The site on the PB1 domain of Arabidopsis IAA19 posed a mixed chemical problem: hydrophobic side chains on its strands lay among aspartates and exposed backbone groups, so a binder had to cover nonpolar surface without stranding polar groups. All structures and effects reported here are computed predictions and have not been tested experimentally.

Target sequence: LGYVKVSMDGVPYLRKMDLGSSQGYDDLAFALDKLFGFRGIGVALKDGDNCEYVTIYEDKDGDWMLAGDVPWGMFLESCKRLRIMKRSD

Starting nanobody: QVQLQESGGGVVGPGGSLRLACAFSGRISNRERFAWFRQTPGEERDFVAAIFRIVGPASYGDFVEGRFTITRDNAKNTVNLQMNFLKPEDTADYYCAAKFGGSSRRDYDYWGQGTQVTVSS

This is the structural model for those sequences.
């Protein structure tokens, strides 16, 4: 409820973060950059066109969603885990 | 507007394989999500699989149980469904669908016309 697991492609460990401590996607972006050493994760949250990485999350139904696509409140209520993944398009 | 056209359906024996293709055209964005659904007459549509255009993980309906694989080929503007170990209960019309943008709902905005898969002994 308070903490979610976060993984990043190329990183051999998982991190945990408390989503409730963030006040929106801008705060989340800063927190993710801090967790993984400022790899530009925040830019990818809203638009992946110019970013090497995309942040996705698994919702409570098991579906993958793009972080930033839904209102923050909906994201908080539904996010089971986060994955920062390298684009494959 | 996006146009979707399914192909690859047919008749196959139990345990067999088929590969469905969904050709799409029209406006394309980096936030596109493509899916396959199936429907038998008189029943609601069942979710089969979904994948994003720009990132790899796919979602599958529980009944798939590892037998189907959704993939994409962005160069050909197709999304494909490889179906292996087919069972008679997989007989259905299969539909490709697309969703664009940051909608909060899981409803799909565009649908193809469907392709029939029949698995018969």
């Amino acid at each position: 409820l308070g903490y979610v697991k976060v993984s990043m492609d190329g990183v051999p460990y998982l991190r945990k973060m408390d989503l409730g401590s963030s006040q929106g996607y801008d705060d989340l972006a800063f927190a993710l950059d801090k967790l993984f050493g400022f790899r530009g994760i925040g830019v990818a949250l809203k638009d992946g066109d110019n970013c090497e990485y995309v942040t996705i999350y698994e919702d409570k139904d098991g579906d993958w969603m793009l972080a930033g696509d839904v209102p923050w409140g909906m994201f908080l209520e539904s996010c089971k885990r986060l994955r920062i993944m390298k684009r494959s398009d | 507007q996006v146009q979707l056209q399914e192909s690859g359906g047919g008749v196959v024996g139990p345990g067999g394989s088929l590969r469905l293709a969904c050709a799409f055209s029209g406006r394309i964005s980096n936030r596109e999500r493509f899916a396959w659904f199936r429907q038998t007459p008189g029943e609601e549509r069942d979710f089969v699989a979904a994948i994003f255009r720009i990132v790899g993980p796919a979602s599958y309906g529980d009944f798939v149980e590892g037998r189907f694989t959704i993939t994409r080929d962005n160069a050909k503007n197709t999304v494909n469904l490889q179906m292996n170990f087919l069972k008679p209960e997989d007989t259905a019309d299969y539909y490709c669908a697309a969703k664009f943008g940051g909608s909060s709902r899981r409803d799909y905005d565009y649908w193809g016309q469907g392709t029939q898969v029949t698995v018969s002994s």

Numbering is sequential along each chain and follows no antibody scheme. Each variant was made from, and compared with, the best design so far (the parent).

Introducing R106I into the binder left its predicted affinity about the same, and the parent was kept. Neither side chain held a steady target contact from this CDR3 position. New interactions elsewhere, including a salt bridge from binder R33 to target D69, brought no net benefit.

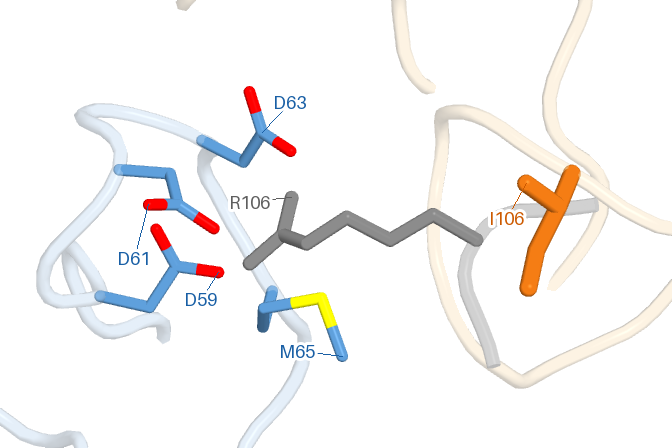
R106I near target D59, D61, D63 and M65, with the old side chain gray, the new one orange and target residues blue. Only one of the repeated predictions is pictured each time, with dashes for its possible hydrogen bonds; a bond that most other predictions lack is treated as absent in the text.

With N30Q, the binder was predicted to bind about as tightly, and the parent stood. The longer CDR1 amide still lay against target D49 but moved its hydrogen bond from D49 to R87, apparently an even exchange.

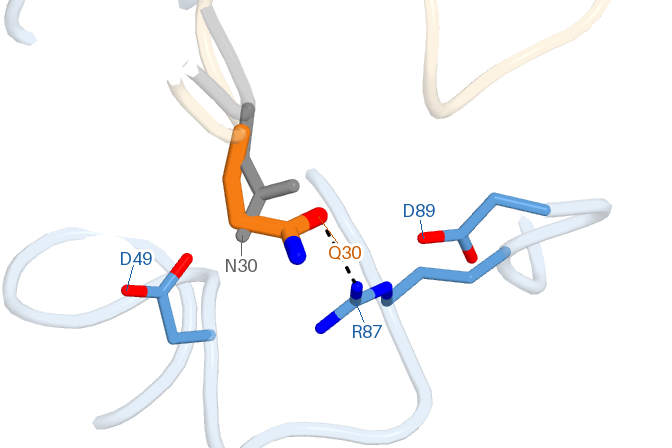
N30Q with target D49, R87 and D89.

Predicted affinity for the N30S/P57V variant went up, and it became the parent. Serine kept the hydrogen bond to target D49, while valine in CDR2 covered target I56, W64 and M85 as proline had. Binder I54 gained contact with target R87, and binder R105 bonded to the target's D61 backbone. Replacing proline may have let CDR2 settle, but neither mutation was tested alone.

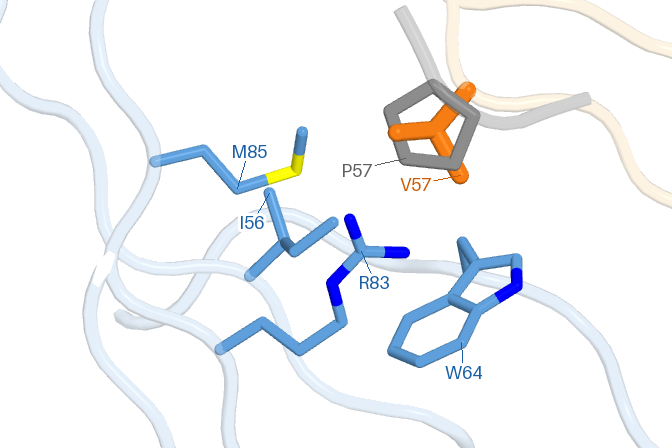
P57V with target I56, W64, R83 and M85.

Introducing R31M/G102H lowered predicted affinity, and both were discarded. In CDR1, R31 had rested on target L66 and formed a salt bridge with D69; methionine did neither. Histidine lost glycine's marginal CDR3 contacts. Binder E32 also came close to target D69, so repulsion may have compounded the missing bridge.

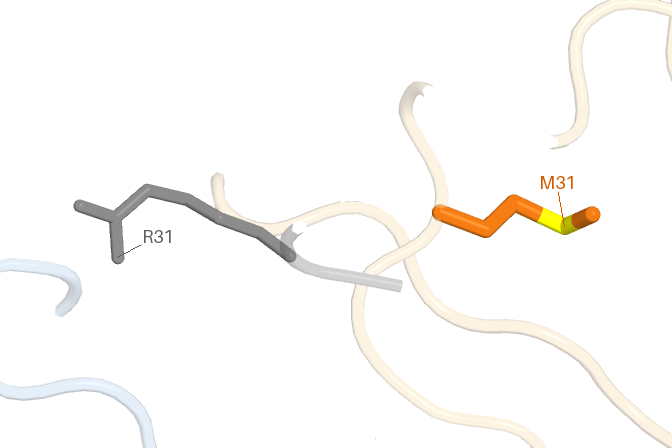
R31M, with the old binder laid onto the new pose and no target residue close enough to draw.

With I54F/V55F/R105K, the binder was expected to bind less tightly, and the parent was retained. Binder I54 and V55 had covered target V54 and M85, respectively, and R105 had paired with target D63. Adjacent phenylalanines may have crowded CDR2, but the variant could not be placed reliably, leaving the cause uncertain.

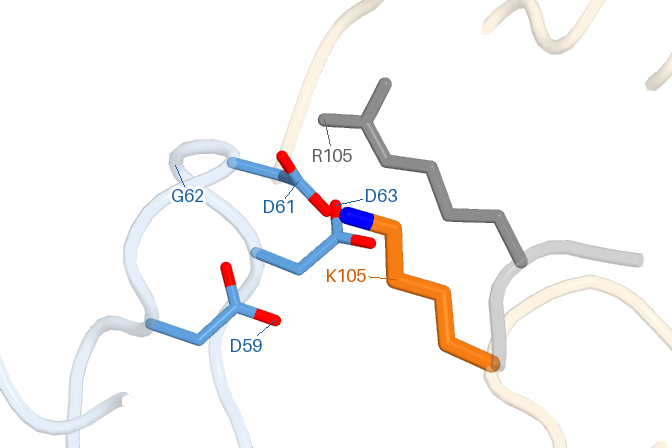
R105K near target D59, D61, G62 and D63, with the variant laid onto the earlier design's pose.

Predicted affinity for the I54D variant went down, and it was set aside. Aspartate formed a salt bridge with target R87 and kept the backbone pairing with S88, but lost isoleucine's nonpolar contacts and the backbone bond with D89. An exposed ion pair probably could not repay those losses.

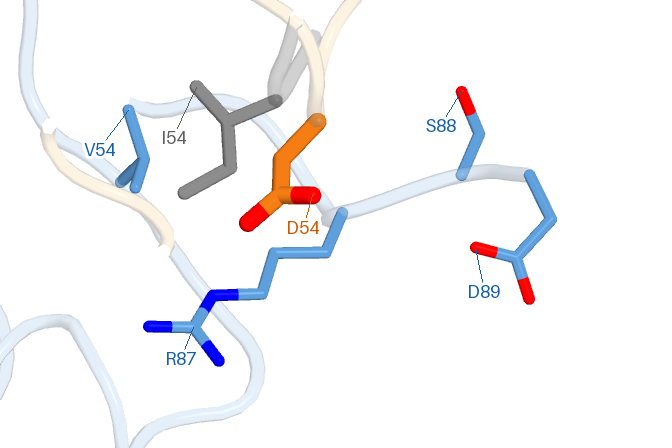
I54D with target V54, R87, S88 and D89.

Introducing S30G left modelled affinity essentially unchanged, so serine stayed. Glycine gave up the hydrogen bond to target D49 and made no lasting contact, suggesting that this bond contributed little.

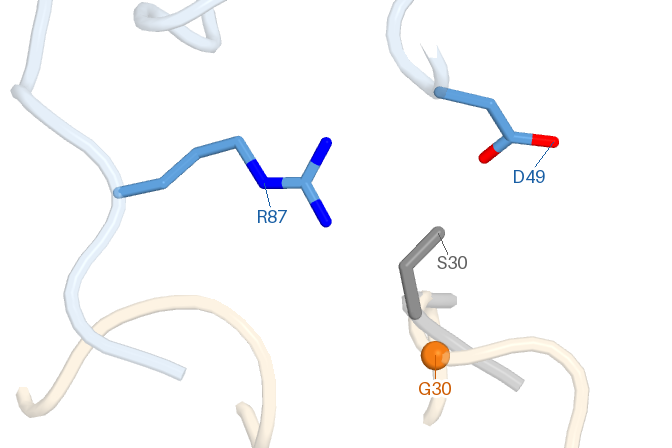
S30G with target D49 and R87.

With F52L, the binder was predicted to bind far more tightly, and this variant became the parent. Phenylalanine in CDR2 had lain on target W64, M65 and L66; leucine kept W64 and M65 and traded L66 for I56. Binder R33 also reached target M65, and binder V55 reached I56. The smaller, branched side chain probably let its neighbours sit closer to the hydrophobic surface.

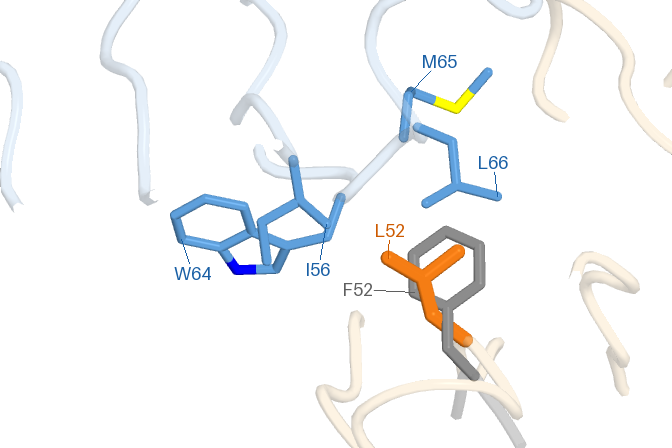
F52L with target I56, W64, M65 and L66.

Predicted affinity for the L52Q/S59N/S103E variant fell sharply, and the parent was kept. Glutamine left target I56, W64 and M65 to hydrogen-bond with D69, and the binder shifted on the target. Binder N59 and E103 preserved their predecessors' contacts, so the polar residue at position 52 was the likeliest cause, although it was not isolated.

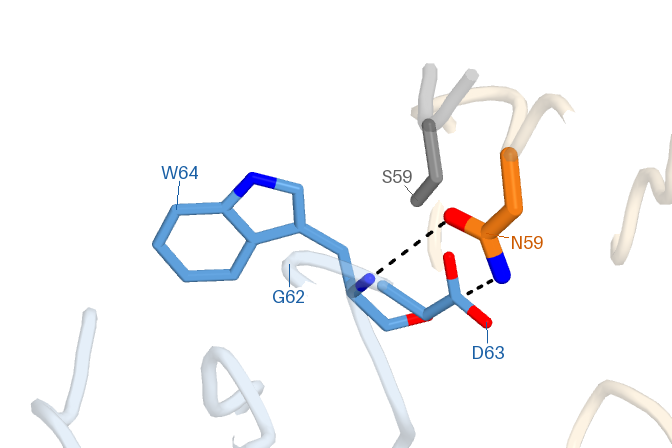
S59N with target G62, D63 and W64.

Introducing S30T/S59G reduced predicted affinity, and neither was carried forward. Threonine exchanged hydrogen bonds to target D49 and R87 for one to D89. Glycine in CDR2 lost serine's contact with target D63 and its bond to the W64 backbone. Given the earlier tolerance at position 30, the loss at 59 plausibly mattered more.

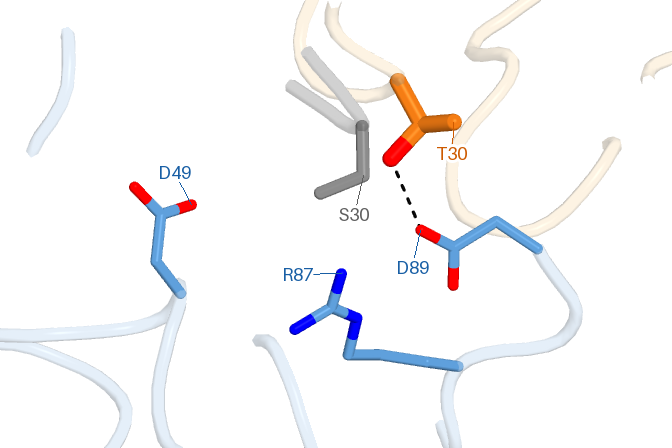
S30T with target D49, R87 and D89.

With I54Y, the binder was expected to bind less tightly, so isoleucine remained. Tyrosine lay against target R87 and hydrogen-bonded to it but, like aspartate, lost contact with target V54 and the backbone bond with D89. Binder L52 also withdrew from target M65. A compact aliphatic side chain seemed to seat this loop better.

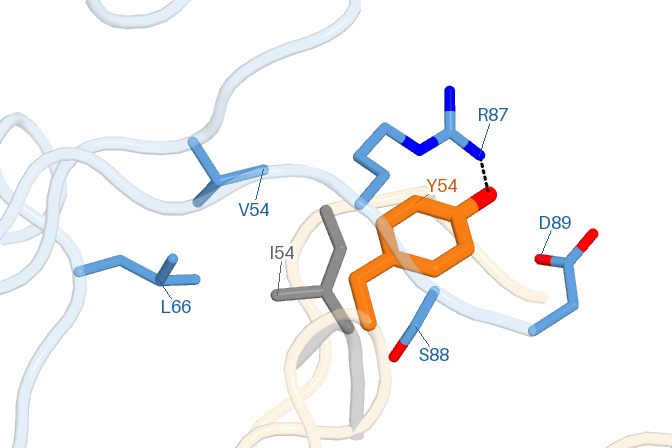
I54Y with target V54, L66, R87, S88 and D89.

Predicted affinity for the R53Y/K99T/G101S variant rose, and it became the parent. In CDR2, tyrosine rested against target D89, which arginine had only grazed. In CDR3, position 99 remained out of contact and position 101 still just brushed target D69. The ring offered a possible explanation, but changes in CDR3 shape could also have contributed.

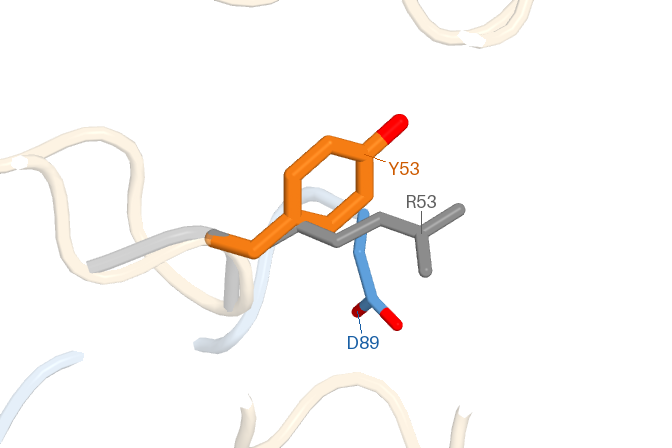
R53Y with target D89.

Introducing F34L lowered modelled affinity, and it was dropped. Neither residue engaged the target from this CDR1 position, so contacts did not explain the result. Phenylalanine may have supported the nanobody's own fold.

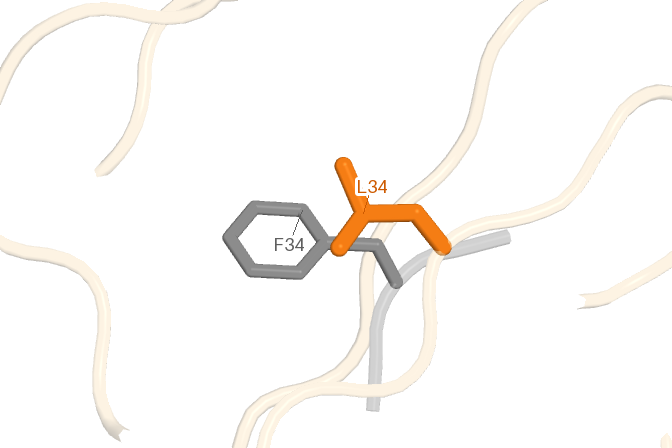
F34L, with no target residue close enough to draw.

With S104D/R105W, the binder was predicted to bind less tightly, and the parent stood. Tryptophan removed the CDR3 salt bridge to target D63 without replacing it, and aspartate lost serine's faint contact with target M65. Together they made the loop more negative near an acidic patch, which was probably unfavorable.

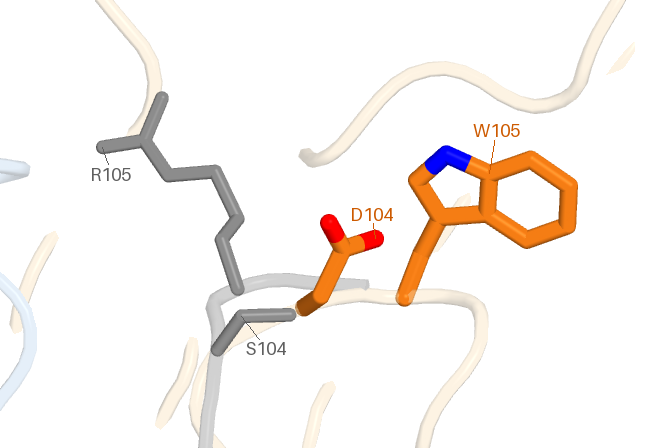
S104D/R105W, with the old binder laid onto the new pose and no target residue close enough to draw.

Predicted affinity for the R31M/G102Y/S103G variant went down, and it was discarded. Tyrosine reached target V70, P71 and M74, but methionine again lost L66 and the D69 salt bridge, and glycine gave up serine's contact with M74. Binder S59 also lost its bond to the target's W64 backbone. R31 appeared useful, although both variants lacking it also enlarged position 102.

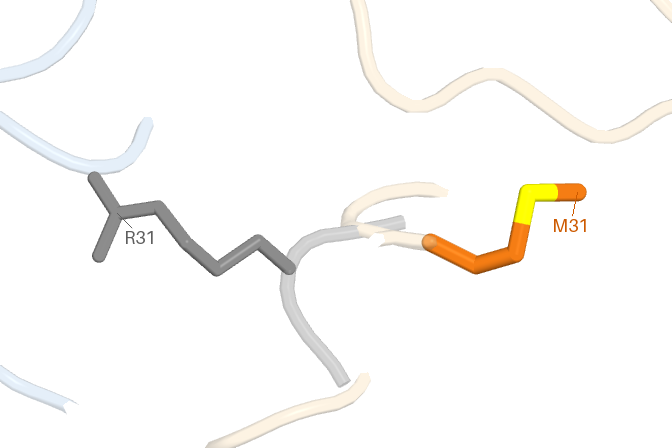
R31M, with the old binder laid onto the new pose and no target residue near enough to show.

Introducing R33S/S59A greatly lowered predicted affinity, and the parent was retained. R33 in CDR1 had lain on target M65, and binder S59 had bonded to the W64 backbone. Shortening one and removing the other's hydroxyl may have undermined both contacts, but the variant yielded no trustworthy complex in which to check this.

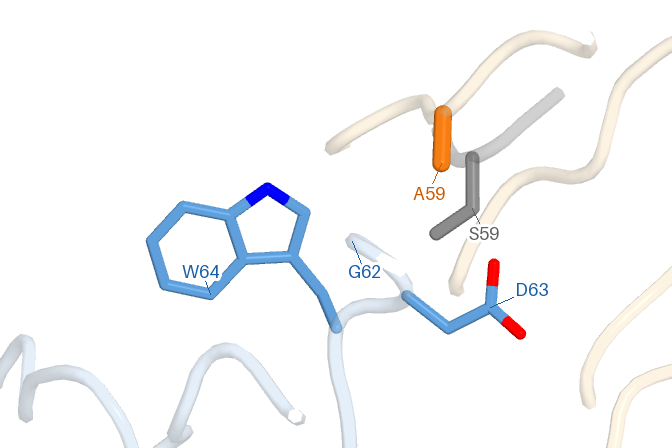
S59A with target G62, D63 and W64.

The best design carried N30S/F52L/R53Y/P57V/K99T/G101S. It had a confidently modelled interface and was predicted to bind far more tightly than the starting nanobody.

Final sequence: QVQLQESGGGVVGPGGSLRLACAFSGRISSRERFAWFRQTPGEERDFVAAILYIVGVASYGDFVEGRFTITRDNAKNTVNLQMNFLKPEDTADYYCAATFSGSSRRDYDYWGQGTQVTVSS

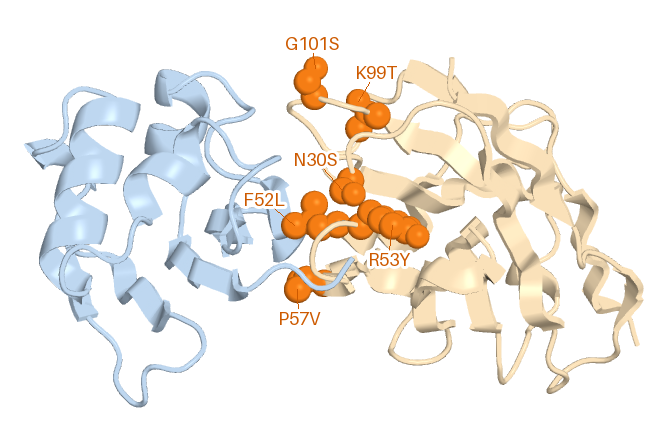
The final complex, with the target pale blue, the binder pale orange and side chains that differ from the start as orange spheres.

Overall, the predictions favored compact aliphatic side chains in CDR2. Binder L52, V55 and V57 covered the surface formed by target I56, W64, M65, L66 and M85, with the clearest evidence for leucine at 52. Binder I54 lay on target V54 and R87 while its backbone paired with S88 and D89, a stretch also held by binder Y53 and framework R72 and N74.

Around this core, the favored designs kept binder R31 and R105 opposite target D69 and D63, binder R33 against M65, and a hydrogen-bonding side chain at 59 for the W64 backbone, although this evidence came from combined mutations. Positions 30 and 106 tolerated change. The predictions argued against aromatic or polar residues at 52, aromatic or acidic residues at 54, removing the salt-bridging arginines, and replacing F34 with leucine.